# Designing a small binder for a McjB domain protein

A phenylalanine in one of the target's loops is the landmark of this binding site, with two helices of the starting binder gathered around it. The target is a Microcin J25-processing protein McjB C-terminal domain-containing protein from Actinomycetes, and the binder is a helical miniprotein of 84 residues. All structures and binding outcomes here are computed, not measured.

Target sequence: MTSPCAIPPRTSVGRARVLPGIAAGIAAVLAKLPPKYLCATMEFVRGAARPAPAVVVADAREAVLAASLRCAVDGCLRLSIATALLCRFRGVWPTWRVGVRSTPFSAHAWVEADGRAIGESFPDGYYHPILTVAPRGFA

Starting binder: MKAFKKFVENFSPEEQFQIFKDFEEMLKEKGLEKELEKLRKIMKEKGIPENPEDFFERMINEGLEEFAEAIVDMMIYYAFFLPQ

The two are predicted to dock like this:
Amino acid sequence: MTSPCAIPPRTSVGRARVLPGIAAGIAAVLAKLPPKYLCATMEFVRGAARPAPAVVVADAREAVLAASLRCAVDGCLRLSIATALLCRFRGVWPTWRVGVRSTPFSAHAWVEADGRAIGESFPDGYYHPILTVAPRGFA
Amino acid sequence: MKAFKKFVENFSPEEQFQIFKDFEEMLKEKGLEKELEKLRKIMKEKGIPENPEDFFERMINEGLEEFAEAIVDMMIYYAFFLPQ
């Protein structure tokens, strides 16, 4: 009779969502900052991180959406911040942007990689970027 | 990086003013008329005209650049913080 090890596994499913969930929690706090302080904070967190490839950014964005119902339902700002934070935890950085449009006035926040918005449906030029935190170039 | 600088660079004076008027409508739609009236009172006390061609430029030239920056930051903040 073979007896398997009875030690229960650690919460492997919850562990797959721990880091994205932390990123979402931090993003919820950061999203409440006035824009100038938010931008400064994102620049600080970005540091000298290298550009994230599009697939890494897309995976991070999907992981945040899976871990945070709030980001999935009504939170483009939180989602964009959390995605950037998760990328940073993974050693890279997307281009993080906030843009606005007129008529009617609205704002949107998103991430870019490889020269394009990731996971967005709006056409190019729909929002005018007014905050940008891109990866620093060559260090 | 200041949102105000990019806002002024990316929008004409008429667009800047129209964005501000859209923001006022957003506040009305979200039930924030009291906040809007407080903002209008402050603007009147500072002598800010409702002129679409030089609204933000006028504030810069009259030593009110920090107030203009605060308005732009406030517009962005409310655009995200209020349900859309």

That phenylalanine is Phe105, and it meets the binder's Ile19 and Asp22 from helix 2 and Met75 and Ala79 from helix 5. Helix 5 also reaches the target helix containing Pro35, while helix 1 lies along the target strand from His128 to Leu131. Each trial mutates the best design so far, called the parent, and is compared with it.

Trial 1. K6L with F7L is predicted to reduce affinity for the target. In helix 1, Leu6 rests against target Ile130 as the lysine does, and Leu7, like the phenylalanine, only grazes it. Farther away, binder Tyr77 loses contact with target Lys32. The local contacts do little to explain the decline, and the starting design remains the parent.

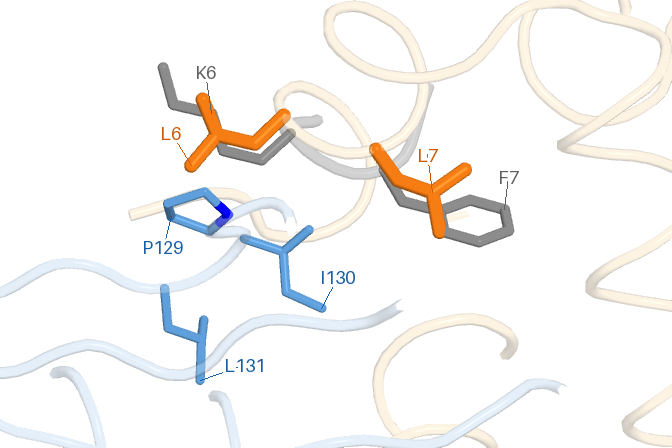
K6L and F7L beside target Pro129, Ile130 and Leu131, with old side chains in gray, new ones in orange and target residues in blue. Throughout, dashed lines are the polar contacts of just the one model drawn; some don't hold up in repeat predictions, and the text doesn't count them.

Trial 2. The computed verdict on A70D with D73N is improved binding. In helix 5, Ala70 has no steady partner, whereas Asp70 forms a salt bridge with target Lys36. Asn73 keeps the old aspartate's contact with target Pro35 and adds a hydrogen bond to the Lys36 backbone. Elsewhere, binder Phe7 and Met26 gain contacts while Ala3 and Tyr77 lose theirs. Engaging both the charge and the backbone of one lysine plausibly helps, though the credit cannot be divided. Both mutations are carried forward.

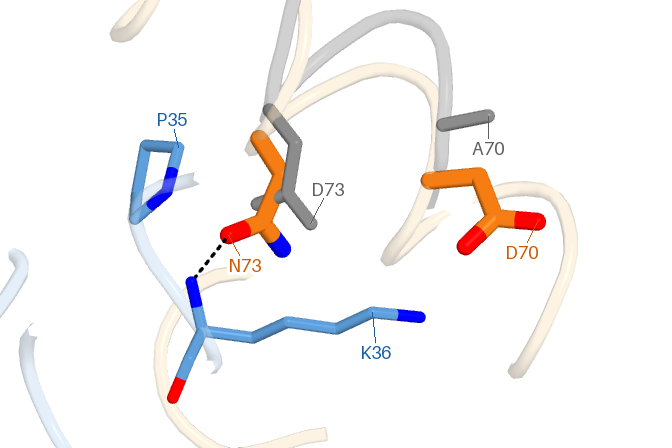
A70D and D73N with target Pro35 and Lys36.

Trial 3. The I76W variant is judged against the new parent, and its predicted binding is far worse. Binder Ile76, in helix 5, touches both Pro35 and Ile130 of the target. With tryptophan there, the binder cannot be placed reliably, suggesting that the large ring does not fit between them. Isoleucine stays.

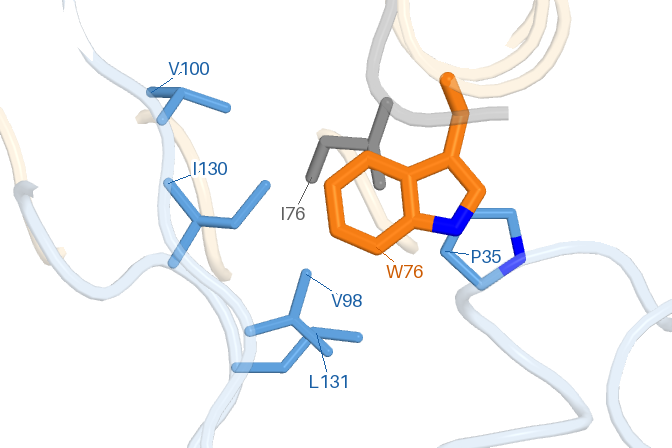
I76W among target Pro35, Val98, Val100, Ile130 and Leu131.

Trial 4. Carrying D22N, the binder is expected to attach less firmly. Asp22 in helix 2 lies against target Phe105 and hydrogen-bonds to its backbone. Asn22 does neither, and merely brushes target Ser102. The two side chains are nearly the same size, so the likely difference is that a carboxylate accepts a hydrogen bond better than a neutral amide. The parent keeps its aspartate.

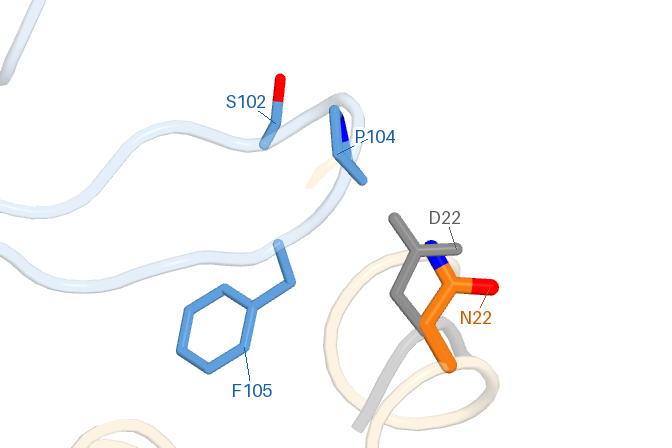
D22N beside target Ser102, Pro104 and Phe105.

Trial 5. K6I with F7P is predicted to reduce affinity sharply. Both positions lose target Ile130. Binder Asn10 gives up its hydrogen bond to the backbone of target Pro129, and binder Phe11 and Ile19 leave target Ser102. Meanwhile, binder Phe4 picks up target Lys36, Cys39 and Leu131. Proline cannot donate the backbone hydrogen bond a helix relies on, so a distorted helix 1 is a reasonable guess. Neither mutation is kept.

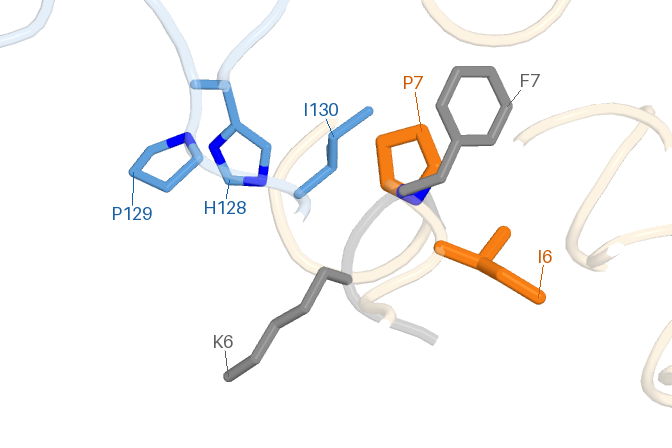
K6I and F7P near target His128, Pro129 and Ile130.

Trial 6. For F7M with V72W, the modelled verdict is reduced binding. Met7 retains target Ile130 and adds Val100, while Trp72 in helix 5 exchanges valine's faint touch on Ile130 for contact with Phe105. Binder Asn73 also settles against target Lys36, but Asn10 loses its bond to target Pro129. The added packing may come with strain, though the contacts give no clear answer. The parent stands.

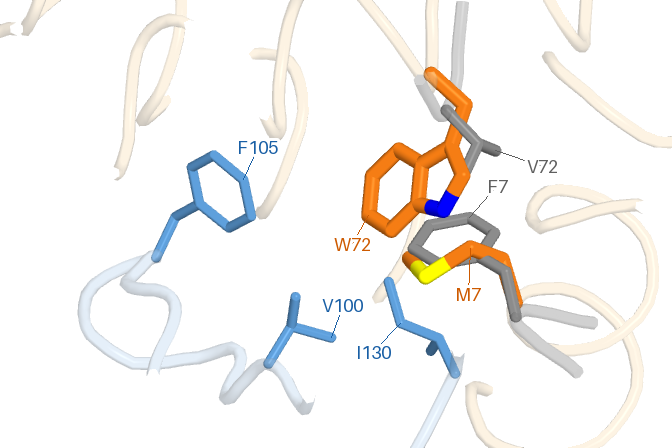
F7M and V72W with target Val100, Phe105 and Ile130.

Trial 7. Set against the parent, the F11Y variant has far worse predicted binding. Phe11, in the loop after helix 1, nestles among target Val100, Arg101, Ser102 and His128. Tyr11 keeps only His128, forming a hydrogen bond to its backbone. Binder Asp22 also switches its backbone partner from target Phe105 to Thr103. Accommodating one extra hydroxyl apparently shifts the whole binder, and the mutation is dropped.

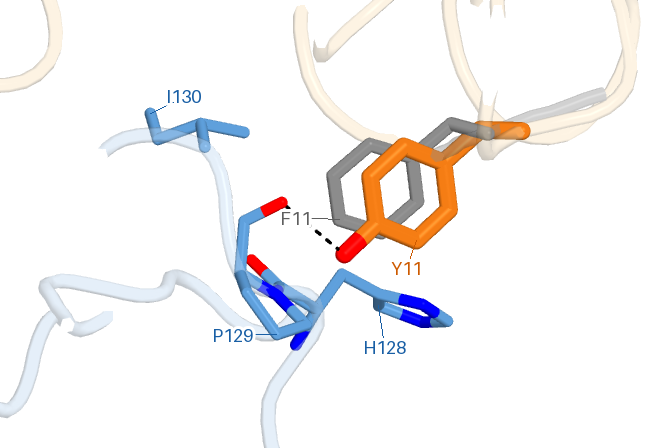
F11Y near target His128, Pro129 and Ile130, with the old binder laid onto the new pose.

Trial 8. With K2E and K6T, the binder is expected to hold the target less firmly. Position 2, in the opening loop, has no lasting target contact as either residue, and Thr6 still meets target Ile130. However, binder Asn10 loses its bond to target Pro129, and Met26 leaves target Phe105. Threonine's weaker preference for helices could contribute, as could the loss of positive charge. The parent is unchanged.

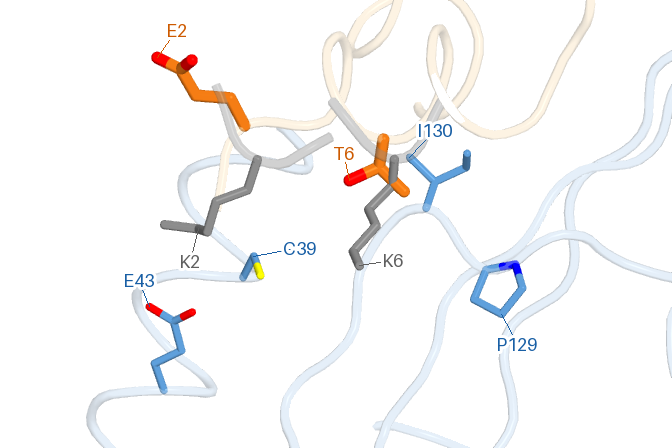
K2E and K6T with target Cys39, Glu43, Pro129 and Ile130.

Trial 9. E15Y is predicted to lower affinity. Glu15 in helix 2 only skims target Ser102. Tyr15 makes fuller contact with that serine, but binder Phe11 loses it. The new ring may simply compete with its neighbor for space, and glutamate stays.

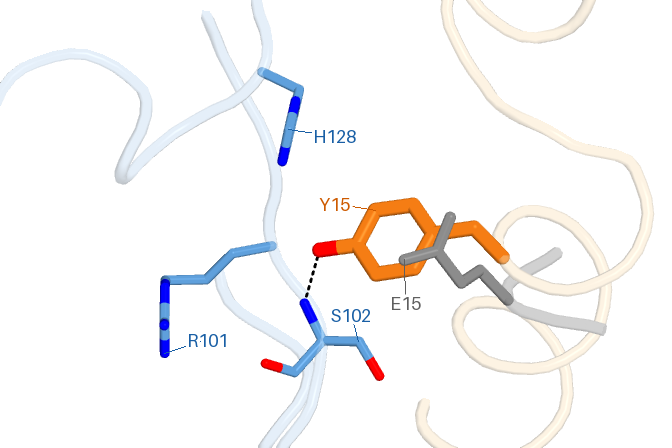
E15Y beside target Arg101, Ser102 and His128.

Trial 10. The computed verdict on I19M is improved binding. Met19 in helix 2 keeps isoleucine's contacts with target Ser102 and Phe105 and extends to Val100, probably because a longer, unbranched chain can reach farther across this surface. Binder Tyr77 gains target Leu33. Binder Phe7 loosens from target Ile130 and Asn10 loses its bond to target Pro129, so that bond is evidently dispensable here. Met19 joins the parent.

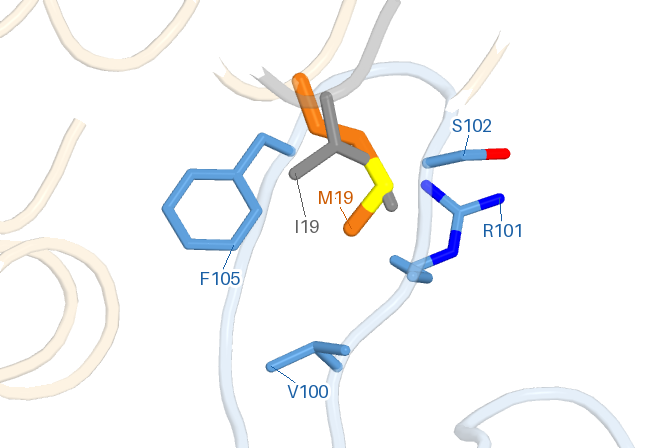
I19M among target Val100, Arg101, Ser102 and Phe105.

Trial 11. The variant with E57Q and F81H is weighed against this parent, and its predicted binding is better. Position 57 in helix 4 has no steady target contact before or after. Phe81 in helix 5 has none either, but His81 rests on target Ala31 and hydrogen-bonds to its backbone. A ring nitrogen offers a bond that phenylalanine cannot make, although removing the charge at position 57 may also count. Both mutations are carried forward.

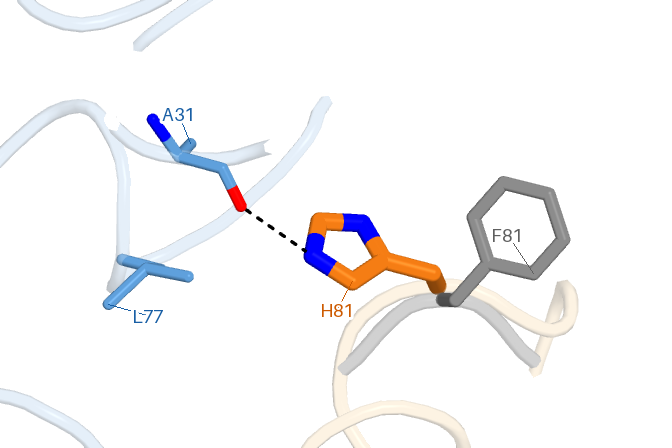
F81H with target Ala31 and Leu77.

Trial 12. Carrying K6M, the binder is expected to attach about as firmly as before. Methionine lies against target Ile130 just as lysine does, which suggests that this contact uses lysine's hydrocarbon stem more than its charge. With no clear gain, the parent keeps Lys6.

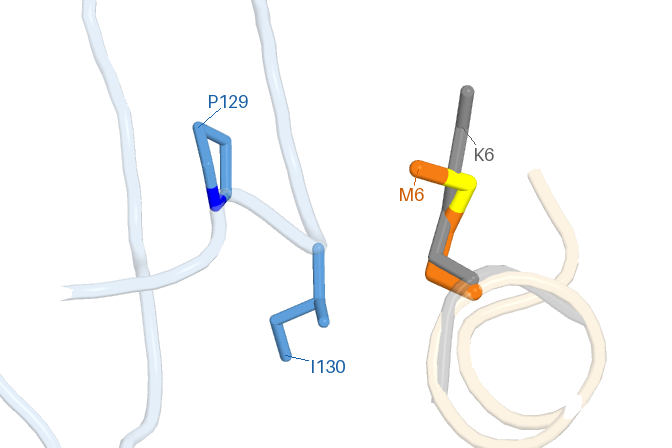
K6M beside target Pro129 and Ile130.

Trial 13. N10D with E15R is predicted to weaken affinity greatly. In the parent, Asn10 touches target His128, and Glu15 now sits against target Ser102. The variant has no dependable bound arrangement, so its contacts cannot explain the result. One possibility is that an arginine is unwelcome near target Arg101, but the new negative charge at position 10 could matter too. Both are discarded.

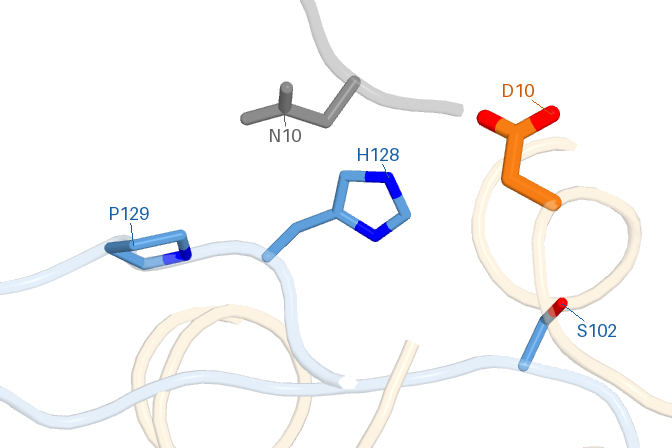
N10D near target Ser102, His128 and Pro129, with the variant laid onto the earlier design's pose.

Trial 14. The modelled verdict on K6R with F7Q is greatly reduced binding. Arg6 loses target Ile130, which Gln7 now contacts more fully than the phenylalanine does. Binder Phe11 and Glu15 both leave target Ser102, and Asp22 moves its hydrogen bond from target Phe105 to Thr103, as in trial 7. The binder seems to slip, and fresh contacts from its Phe23 and Val72 do not compensate. The parent stays.

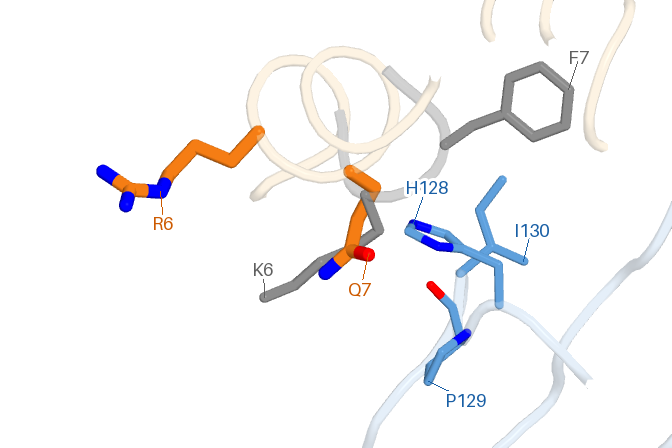
K6R and F7Q near target His128, Pro129 and Ile130, with the old binder laid onto the new pose.

Trial 15. Compared with the parent, the variant with F11W and N73Y has worse predicted binding. Trp11 holds target Val100 and His128 but loses Arg101 and Ser102. Tyr73 keeps target Pro35 and Lys36 and adds Leu131, yet lacks asparagine's backbone hydrogen bond. The binder's Asp70 salt bridge and Glu15 contact also disappear. Bulk appears to displace well-matched interactions at both sites, and neither mutation is kept.

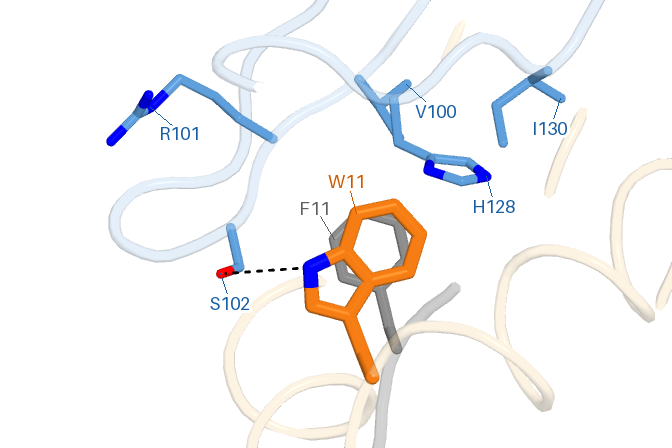
F11W among target Val100, Arg101, Ser102, His128 and Ile130.

Trial 16. Bearing E15K and M75K, the binder is expected to attach far less firmly. Lys15 still touches target Ser102, and Lys75 still touches target Phe105. However, binder Met19 loses target Val100, and Asp22 loses both its packing and its hydrogen bond with Phe105. Two new positive charges may unsettle a region flanked by target Arg101 and an aromatic ring. The pair is dropped.

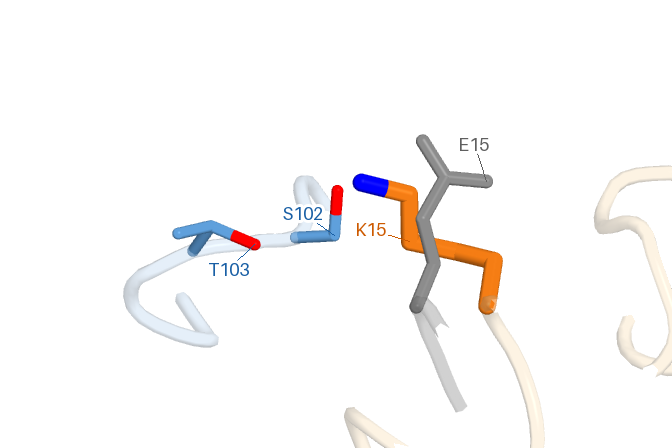
E15K beside target Ser102 and Thr103.

Trial 17. M19Y with F80M is predicted to cut affinity steeply. Tyr19 adds target Arg101 to methionine's contacts. In helix 5, Phe80 fills a pocket formed by target Cys76, Leu77, Val98, Ala107, His108 and Ala109, of which Met80 reaches only Leu77, Ala107 and His108. Binder Glu15 also leaves target Ser102, and Asp22 loses its bond to target Phe105. An underfilled pocket and a crowded loop are both plausible causes, and the parent is retained.

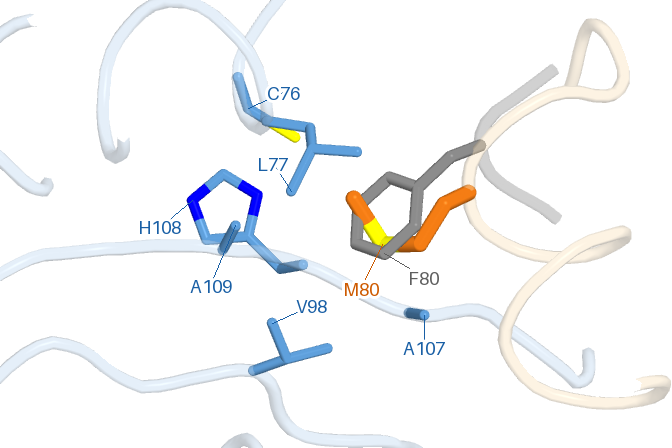
F80M among target Cys76, Leu77, Val98, Ala107, His108 and Ala109.

The best design is the one from trial 11, carrying I19M, E57Q, A70D, D73N and F81H. It is predicted to bind far better than the starting design, and its interface is modelled with confidence.

Final binder: MKAFKKFVENFSPEEQFQMFKDFEEMLKEKGLEKELEKLRKIMKEKGIPENPEDFFQRMINEGLEEFAEDIVNMMIYYAFHLPQ

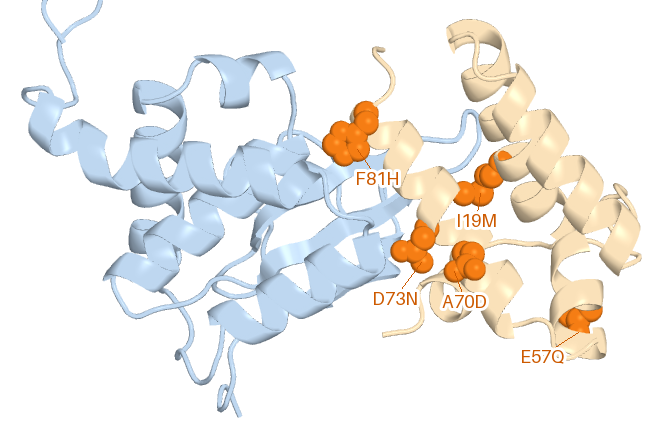
The final complex, with the target in pale blue, the binder in pale orange and side chains that differ from the start as orange spheres.

Around the target's Phe105 loop, the predictions favor snug nonpolar packing secured by a backbone hydrogen bond. On the binder, that means aspartate at 22, a flexible methionine at 19 and phenylalanine at 11, with Met26, Met75 and Ala79 also lining the target's ring. Binder Ile76 spans target Pro35 and Ile130, and Phe80 fills the neighboring pocket, though its role is not tested alone. Position 6 accepts the long, slender chain of either lysine or methionine.

Toward target Ala31 and Lys36, the predictions favor polar side chains with specific partners: Asp70 for a salt bridge, and Asn73 and His81 for backbone hydrogen bonds, each introduced as part of a pair. They disfavor larger rings at binder positions 11, 15 and 76 and a neutral amide at 22. On the evidence of paired mutations, they also argue against proline in helix 1 and added positive charge beside the Phe105 loop. An extra contact is seldom favored when it pulls the binder's other residues away from that loop.